User: How does this starting nanobody sit on its target, a glutaredoxin domain-containing protein from Atribacterota?

Target: MKKIMLYALSTCPFCTMAKKYFTNHQIAYESVDVDLLKEEEKEKAISEVQKISGRRAFPVIVIDDEVIVGYDELRIKEVLER

Nanobody: QVQLVESGGGLVQAGDSLRLSCAASGRTFSLKLIAWFRQAPGKEREFVAAIIVTFGTTYYADSVRGRFTISKDNAKNTVNLRMNSLKSEDTAIYYCAATNYNAFMVDPDEADFDYWGQGTQVTVSS

The two are predicted to dock like this:
């Protein structure tokens, strides 16, 4: 079972698409809506996203050791099949 | 492989309205996010507004929210910025920018965008 973490913004439709992909395929995942965090936690989450992805853009999908920036269905499928 | 061309800039008086257009050509079907930035003399380029092409979702900088409207014109294949209640502080070169990632930024910066136009001058006199 692969470990999946989704960093998201609640207002971003690409993030909604990522959540729907995992839900529709019955794939367990954890997520955080970074824009809904309180200021200190939000800054920590944004800093973490920048460290792991090199960007401050969302969604960021972490599947075990692999980082995917943006909603890329083909890449998500490829990484999950490893 | 994408070209962006801005138009509609000019000299106007405070309180006037102005409409900028961004025309895209080339591999435009790959564009996901189109934004306007502006740069006043002696200042850094700053985010103004953005639209997610497929969803029509819009975002605005606080300084322009309520006065500016970004929209997509599907018939003309342009992204427009309607600027109402212009102030002298809005004087700047306005740039159209775009990216092809299915992502949005919490704090959009010029480094987040891959394609840029040449800019169009907007000057607001008192």
């Amino acid at each position: 079972m692969k470990k999946i973490m989704l960093y998201a913004l609640s207002t971003c439709p690409f993030c909604t698409m990522a959540k729907k992909y995992f839900t529709n395929h019955q794939i367990a995942y954890e997520s955080v809506d970074v824009d809904l965090l309180k200021e200190e936690e939000k800054e920590k989450a944004i800093s973490e996203v920048q460290k792991i992805s090199g960007r401050r853009a969302f969604p960021v999908i972490v599947i075990d050791d692999e980082v995917i920036v943006g909603y890329d269905e083909l890449r998500i499928k490829e990484v999950l099949e490893r | 492989q994408v070209q962006l061309v801005e138009s509609g800039g000019g000299l106007v008086q405070a309180g006037d309205s102005l409409r900028l257009s961004c025309a895209a050509s080339g591999r435009t079907f790959s564009l996901k996010l189109i934004a306007w930035f502006r740069q006043a003399p002696g200042k850094e380029r700053e985010f103004v507004a953005a639209i997610i092409v497929t969803f029509g979702t819009t975002y605005y900088a606080d300084s322009v929210r309520g006065r500016f409207t970004i929209s997509k014109d599907n018939a003309k294949n342009t992204v427009n910025l309607r600027m109402n209640s212009l102030k002298s502080e809005d004087t700047a070169i306005y740039y159209c920018a775009a990216t092809n990632y299915n992502a949005f930024m919490v704090d959009p910066d010029e480094a987040d965008f891959d394609y840029w136009g040449q800019g169009t001058q907007v000057t607001v006199s008192s």

Expert: All structures and binding effects here are computed predictions, not measurements. Numbering is sequential along each chain.

From CDR2, Ile52 and Phe55 rest on target Pro13 and Phe14, with Phe55 also reaching Met17. From CDR3, Asn102 and Phe104 form backbone hydrogen bonds with target Tyr71 and Phe58, while Tyr101, Met105 and Val106 lie against the target's Arg55, Ala57 and Ile46/Phe58, respectively. Each step mutates the parent, the best nanobody so far.

User: Ile52 covers target Pro13 and Phe14, while Asp107 and Asp112 graze target Arg56 and Arg55. What does Ile52Thr+Asp107Asn+Asp112Glu do?

Expert: It is predicted to be strongly deleterious, leaving no reliable pose. Lost hydrophobic cover or disturbed acids near the arginines could be responsible.

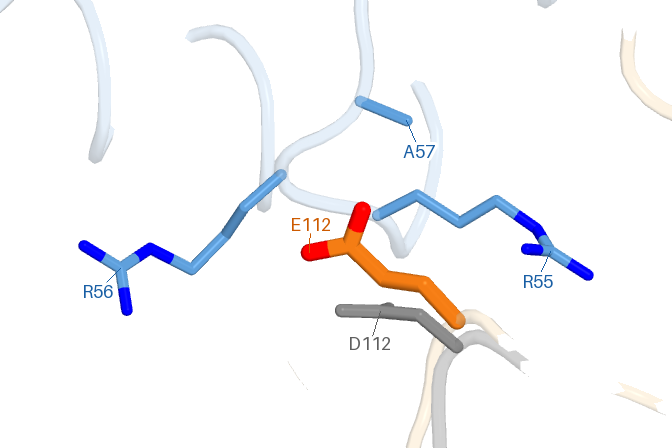
Asp112Glu is overlaid on the parent's pose near Arg55 and Arg56, with the old side chain gray, the new orange and target residues blue. Only one of the repeated predictions is pictured each time, with dashes for its possible hydrogen bonds; the text counts only contacts that most of the models share.

User: Tyr59 hydrogen-bonds to target Thr11's backbone, and Val106 touches target Ile46 and Phe58. What about Tyr59Thr+Val106Thr?

Expert: The pair is predicted to be neutral, so the parent stays. Thr59 loses contact, while Thr106 keeps Phe58 and bonds backbone to backbone with target Arg56. Nanobody Asp112 gains a salt bridge to target Arg55, so gains may offset losses.

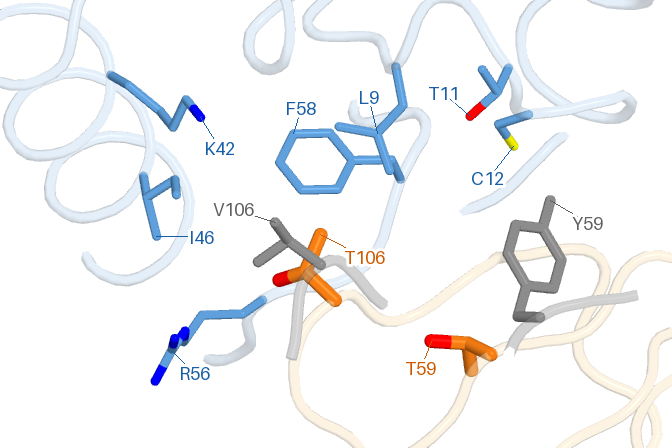
Tyr59Thr+Val106Thr is shown with target Thr11, Ile46, Arg56 and Phe58.

User: And Met105Glu, where methionine rests on target Ala57?

Expert: That is predicted to be harmful, and the pose becomes uncertain. Despite the nearby arginines, a charge probably suits this small nonpolar patch poorly.

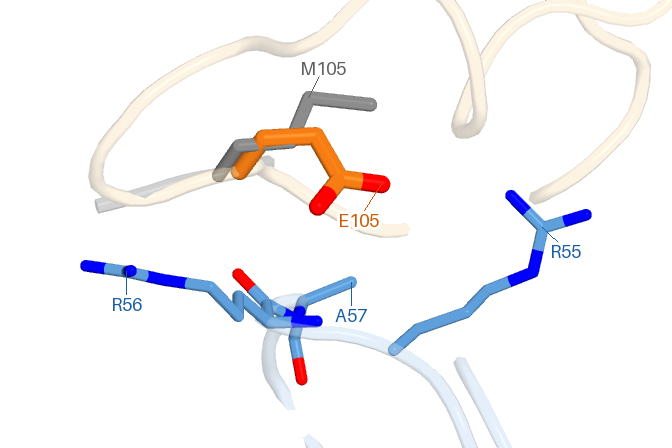
Met105Glu is shown beside target Arg55, Arg56 and Ala57.

User: Asn102 contacts target Phe14 and bonds to Tyr71's backbone; Ala103 skims target Ala57, Phe58 and their surroundings. How does Asn102Arg+Ala103Pro fare?

Expert: It is predicted to be very harmful, with no dependable pose. Arginine may forfeit asparagine's side-chain bond, or proline may distort this hydrogen-bonded stretch.

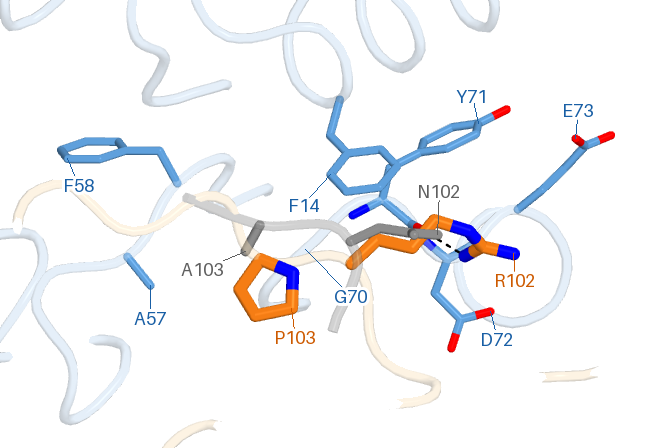
Asn102Arg+Ala103Pro is shown among target Phe14, Phe58 and Tyr71.

User: Ala111 has no lasting target contact. Does Ala111Ser matter?

Expert: It is predicted to be harmless but no improvement, and is not kept. Serine likewise stays off the target.

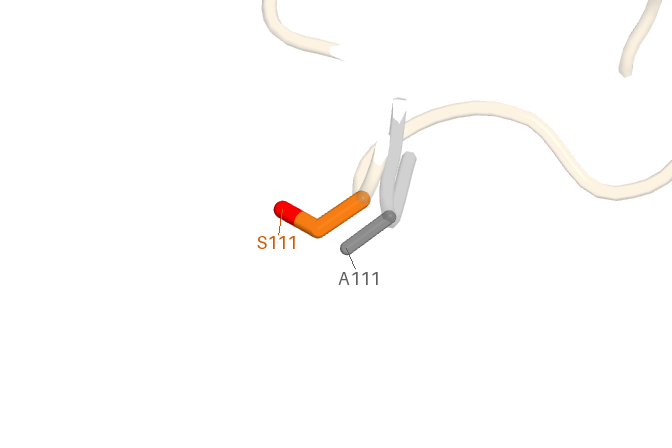
Ala111Ser is shown with no target residue close enough to draw.

User: What about Asn102Phe+Asp112Val, replacing the partner of target Tyr71 and the acid near target Arg55?

Expert: The pair is predicted to be severely deleterious, and no convincing pose emerges. Both side chains lose their hydrogen-bonding groups, so either could be responsible.

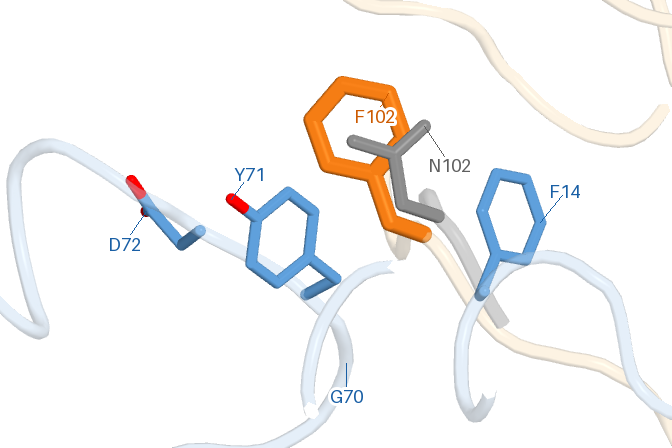
Asn102Phe is shown near target Phe14 and Tyr71.

User: Ala103 only brushes the target. What does Ala103Val do?

Expert: It is predicted to be beneficial and joins the parent. Valine settles against target Ala57 and Phe58, probably filling space alanine leaves empty. Nanobody Tyr101, Phe104 and Asp112 gain contacts with target Val69, Cys12 and Arg55, respectively, though some packing on target Pro13, Met17 and Ile46 goes.

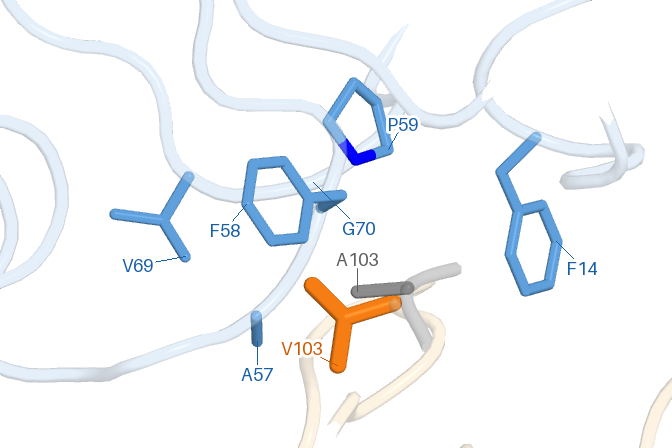
Ala103Val is shown with target Ala57, Phe58 and Val69.

User: Val103 now touches target Ala57 and Phe58, and Asp112 hydrogen-bonds with target Arg55 and Arg56. What about Val103Ala+Asp112Tyr?

Expert: This is predicted to be strongly harmful, without a trustworthy pose. The starting design holds its pose with Ala103, which suggests Tyr112 adds damage of its own.

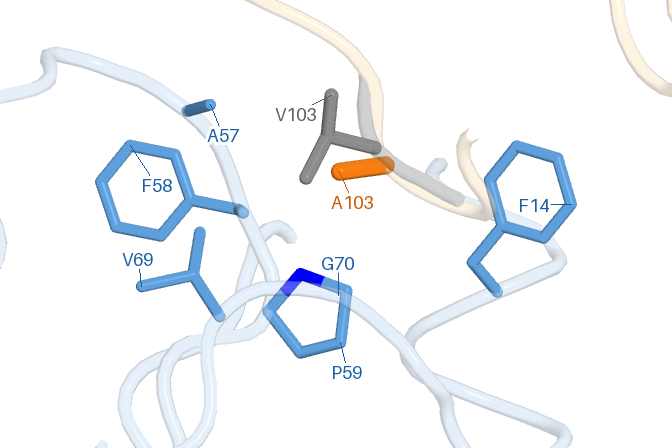
Val103Ala is shown near target Ala57, Phe58 and Pro59.

User: Phe104 touches target Cys12, and Val106 touches target Leu9 and Phe58. How does Phe104Val+Val106Leu do?

Expert: It is predicted to be helpful, and both mutations are carried forward. Val104 retains Cys12 and the backbone bond to Phe58, so the ring appears dispensable. Leu106 keeps Leu9 but loses Phe58 and a backbone bond to target Arg56. Nanobody Phe55 regains target Met17 and Val103 reaches target Val69, perhaps reflecting a better overall fit.

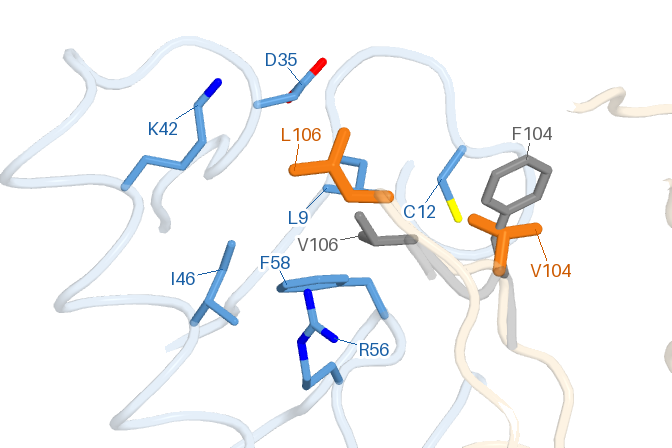
Phe104Val+Val106Leu is shown with target Leu9, Cys12 and Phe58.

User: Met105 still lies on target Ala57. What about Met105Tyr?

Expert: In this parent it is predicted to be deleterious. Tyrosine keeps Ala57, but nanobody Tyr101 loses target Arg55 and Val69, and Leu106 shifts from target Leu9 to Ile46. The new ring may displace its neighbors.

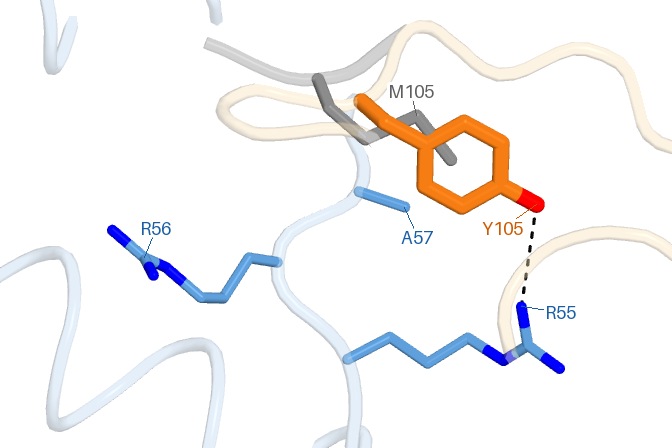
Met105Tyr is shown beside target Arg55 and Ala57.

User: Lys32 in CDR1 makes no stable contact, while Val103 touches target Ala57, Phe58 and Val69. What does Lys32Leu+Val103Ala do?

Expert: The combination is predicted to be harmful. Leu32 stays off the target, and Ala103 merely grazes it. Lost valine packing is the likelier cause, given the earlier gain from Ala103Val alone.

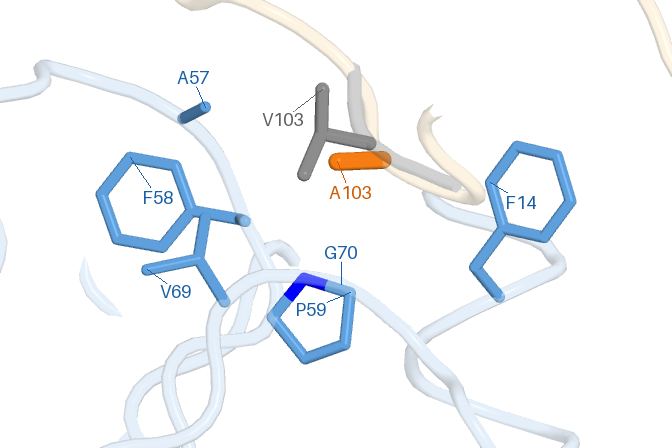
Val103Ala is shown with target Ala57, Phe58 and Val69.

User: Asn102 sits by target Phe14 and Tyr71, and Val104 by target Cys12. And Asn102Trp+Val104Tyr?

Expert: That is predicted to be deleterious. The rings reach target Met17 and Leu9, respectively, and the backbone-to-backbone bonds survive, but asparagine's side-chain bond to Tyr71 disappears. Nanobody Tyr101 and Val103 also lose packing, so the bulk may cost more than it adds.

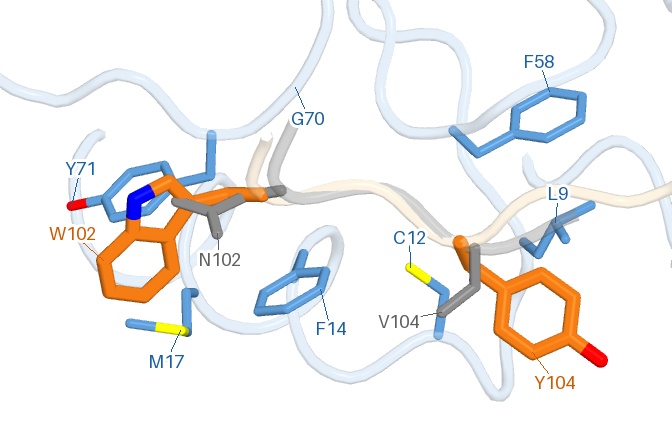
Asn102Trp+Val104Tyr is shown with target Leu9, Cys12, Met17 and Tyr71.

User: Val103 packs against the target, while Asp109 just brushes target Arg56. What about Val103Thr+Asp109Gly?

Expert: These are predicted to be neutral and are not adopted. Threonine keeps target Ala57, Phe58 and Val69, suggesting that the branched shape is what counts. Gly109 makes no persistent contact.

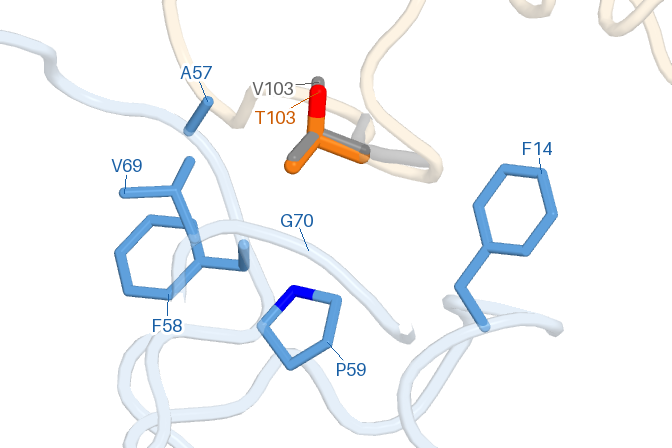
Val103Thr is shown with target Ala57, Phe58 and Val69.

User: Pro108 is off the target, next to that lightly touching Asp109. How does Pro108Trp+Asp109Arg fare?

Expert: It is predicted to be beneficial and becomes the parent. Trp108 makes no lasting contact, while Arg109 lies against target Arg56 despite their like charges. Nanobody Leu106 trades target Leu9 for Ile46, Phe58 and a backbone bond with Arg56. The loop may sit better, though neither mutation can be credited separately.

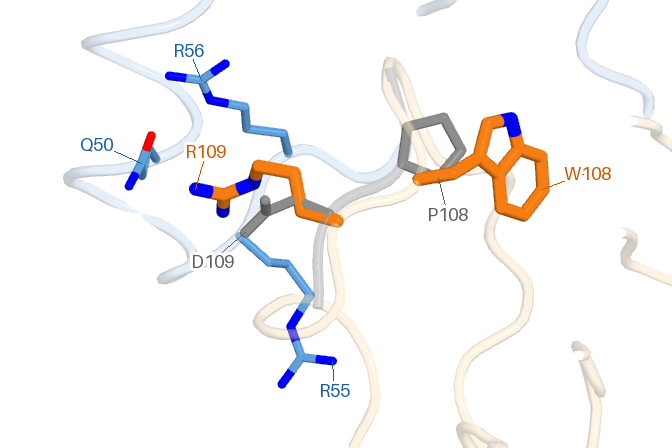
Pro108Trp+Asp109Arg is shown near target Gln50, Arg55 and Arg56.

User: Tyr101 touches target Arg55 and Val69, Arg109 touches target Arg56, and Asp112 engages both arginines. What about Tyr101Lys+Arg109Gly+Asp112Ser?

Expert: Together they are predicted to be highly deleterious. Lys101 keeps its contacts but brings positive charge near Arg55, Gly109 lets go, and Ser112 retains only a backbone bond to Arg55. Removing an acid while adding a base there probably upsets the charge balance.

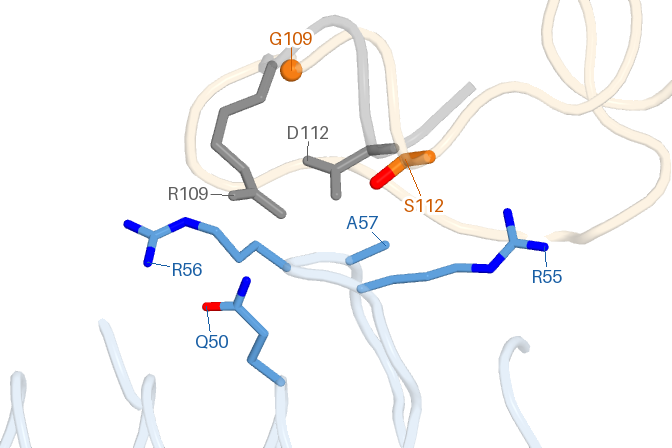
Arg109Gly+Asp112Ser is shown near target Arg55 and Arg56.

User: Ile52 touches target Phe14, Leu106 touches target Ile46, Arg56 and Phe58, and Asp114 forms a salt bridge with target Arg55. What does Ile52Phe+Leu106Met+Asp114Met do?

Expert: It is predicted to be very harmful. Phe52 and Met106 preserve their contacts, but Met114 loses the bridge, and nanobody Asp112 also slips off Arg55. Weakened pairing with that arginine is a plausible cause.

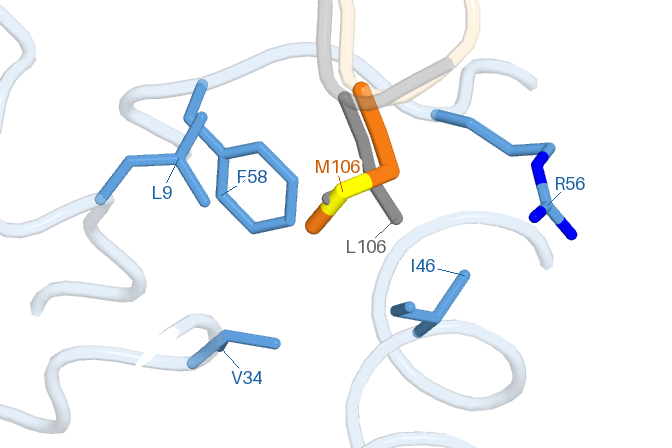
Leu106Met is shown among target Ile46, Arg56 and Phe58.

User: And Ile52Leu+Asp112Thr, at the contacts with target Phe14 and the two arginines?

Expert: The pair is predicted to be harmful. Leu52 adds target Pro13, but Thr112 keeps only a backbone bond to Arg55, and nanobody Leu106 leaves target Ile46 and Phe58. Losing the acid may loosen the loop.

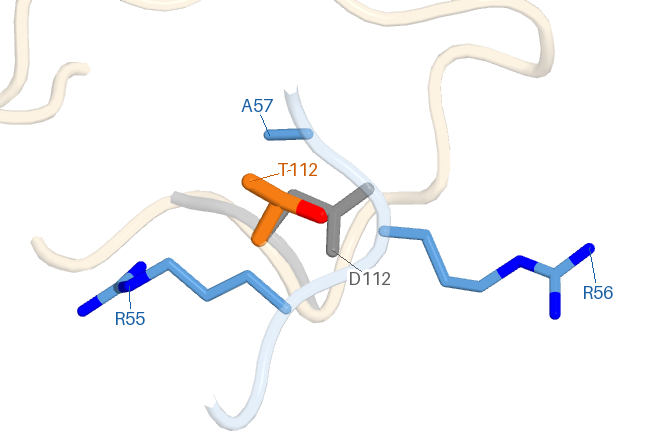
Asp112Thr is shown beside target Arg55 and Arg56.

User: Lys32 is off the target, Tyr101 touches target Arg55 and Val69, and Met105 touches target Ala57. What about Lys32Leu+Tyr101Lys+Met105Tyr?

Expert: This is predicted to be helpful, and all three enter the parent. Leu32 makes no contact, Lys101 only skims target Phe14, and Tyr105 covers both Ala57 and Arg55. Each appeared earlier in a losing variant, so context matters: Tyr105 may take over Arg55 once the ring at 101 is gone.

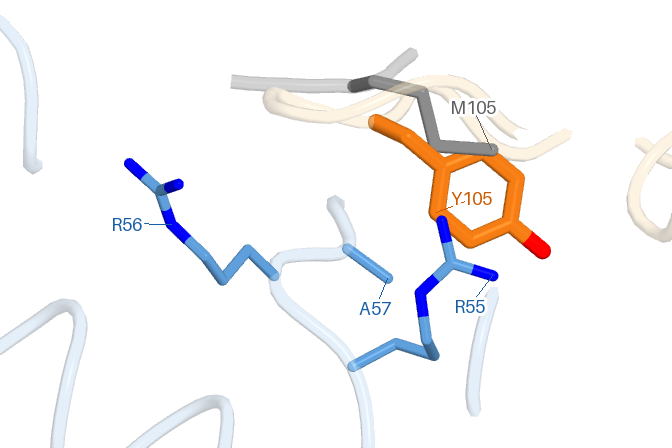
Met105Tyr is shown with target Arg55, Arg56 and Ala57.

User: Asp112 now forms a salt bridge with target Arg55. What does Asp112Asn do?

Expert: It is predicted to be strongly deleterious. Asn112 loses contact, nanobody Lys101 ends up near the like-charged Arg55, and Val104 loses packing on target Phe14 and Phe58. Asparagine is nearly the same size, so the missing charge is the likely cause.

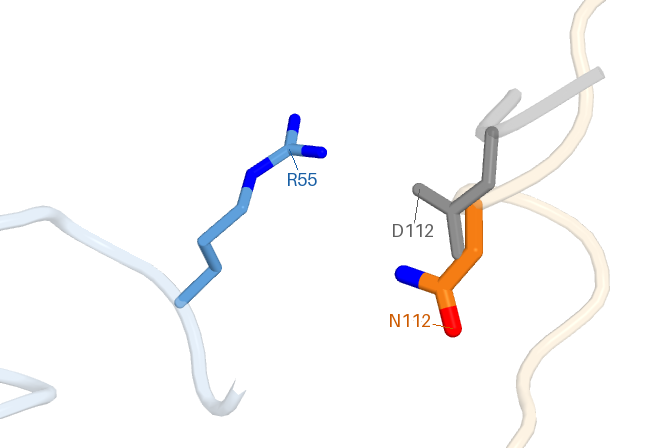
Asp112Asn is shown beside target Arg55.

User: Which design is best overall, and what does this target want?

Expert: The best carries Lys32Leu+Tyr101Lys+Ala103Val+Phe104Val+Met105Tyr+Val106Leu+Pro108Trp+Asp109Arg. It is predicted to bind far better than the start, with a confidently modelled interface.

Sequence: QVQLVESGGGLVQAGDSLRLSCAASGRTFSLLLIAWFRQAPGKEREFVAAIIVTFGTTYYADSVRGRFTISKDNAKNTVNLRMNSLKSEDTAIYYCAATNKNVVYLDWREADFDYWGQGTQVTVSS

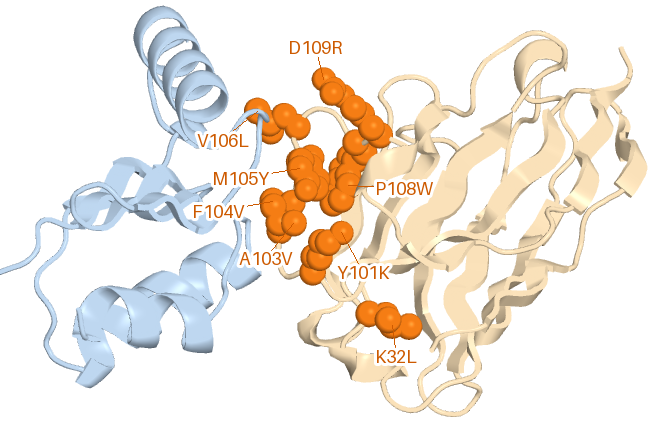
The final complex shows the target in pale blue and the nanobody in pale orange, with changed side chains as orange spheres.

The predictions favor a CDR3 whose backbone bonds to target Tyr71, Phe58 and Arg56. Along it, they favor asparagine at 102, a small branched side chain at 103, and valine at 104 with leucine at 106, covering target Cys12, Phe58 and Ile46. In CDR2, hydrophobic Ile52 and Phe55 cover target Pro13, Phe14 and Met17.

Target Arg55 appears to want acidic partners, above all Asp112, joined by Asp107 in the best design. Every variant replacing Asp112 fares worse, even one with glutamate, though only asparagine is tried alone. Tyrosine at 105 is favored only alongside other changes, including Lys101. The predictions argue against losing Asp112, placing bulky residues at 102, shrinking 103 to alanine, or putting glutamate at 105.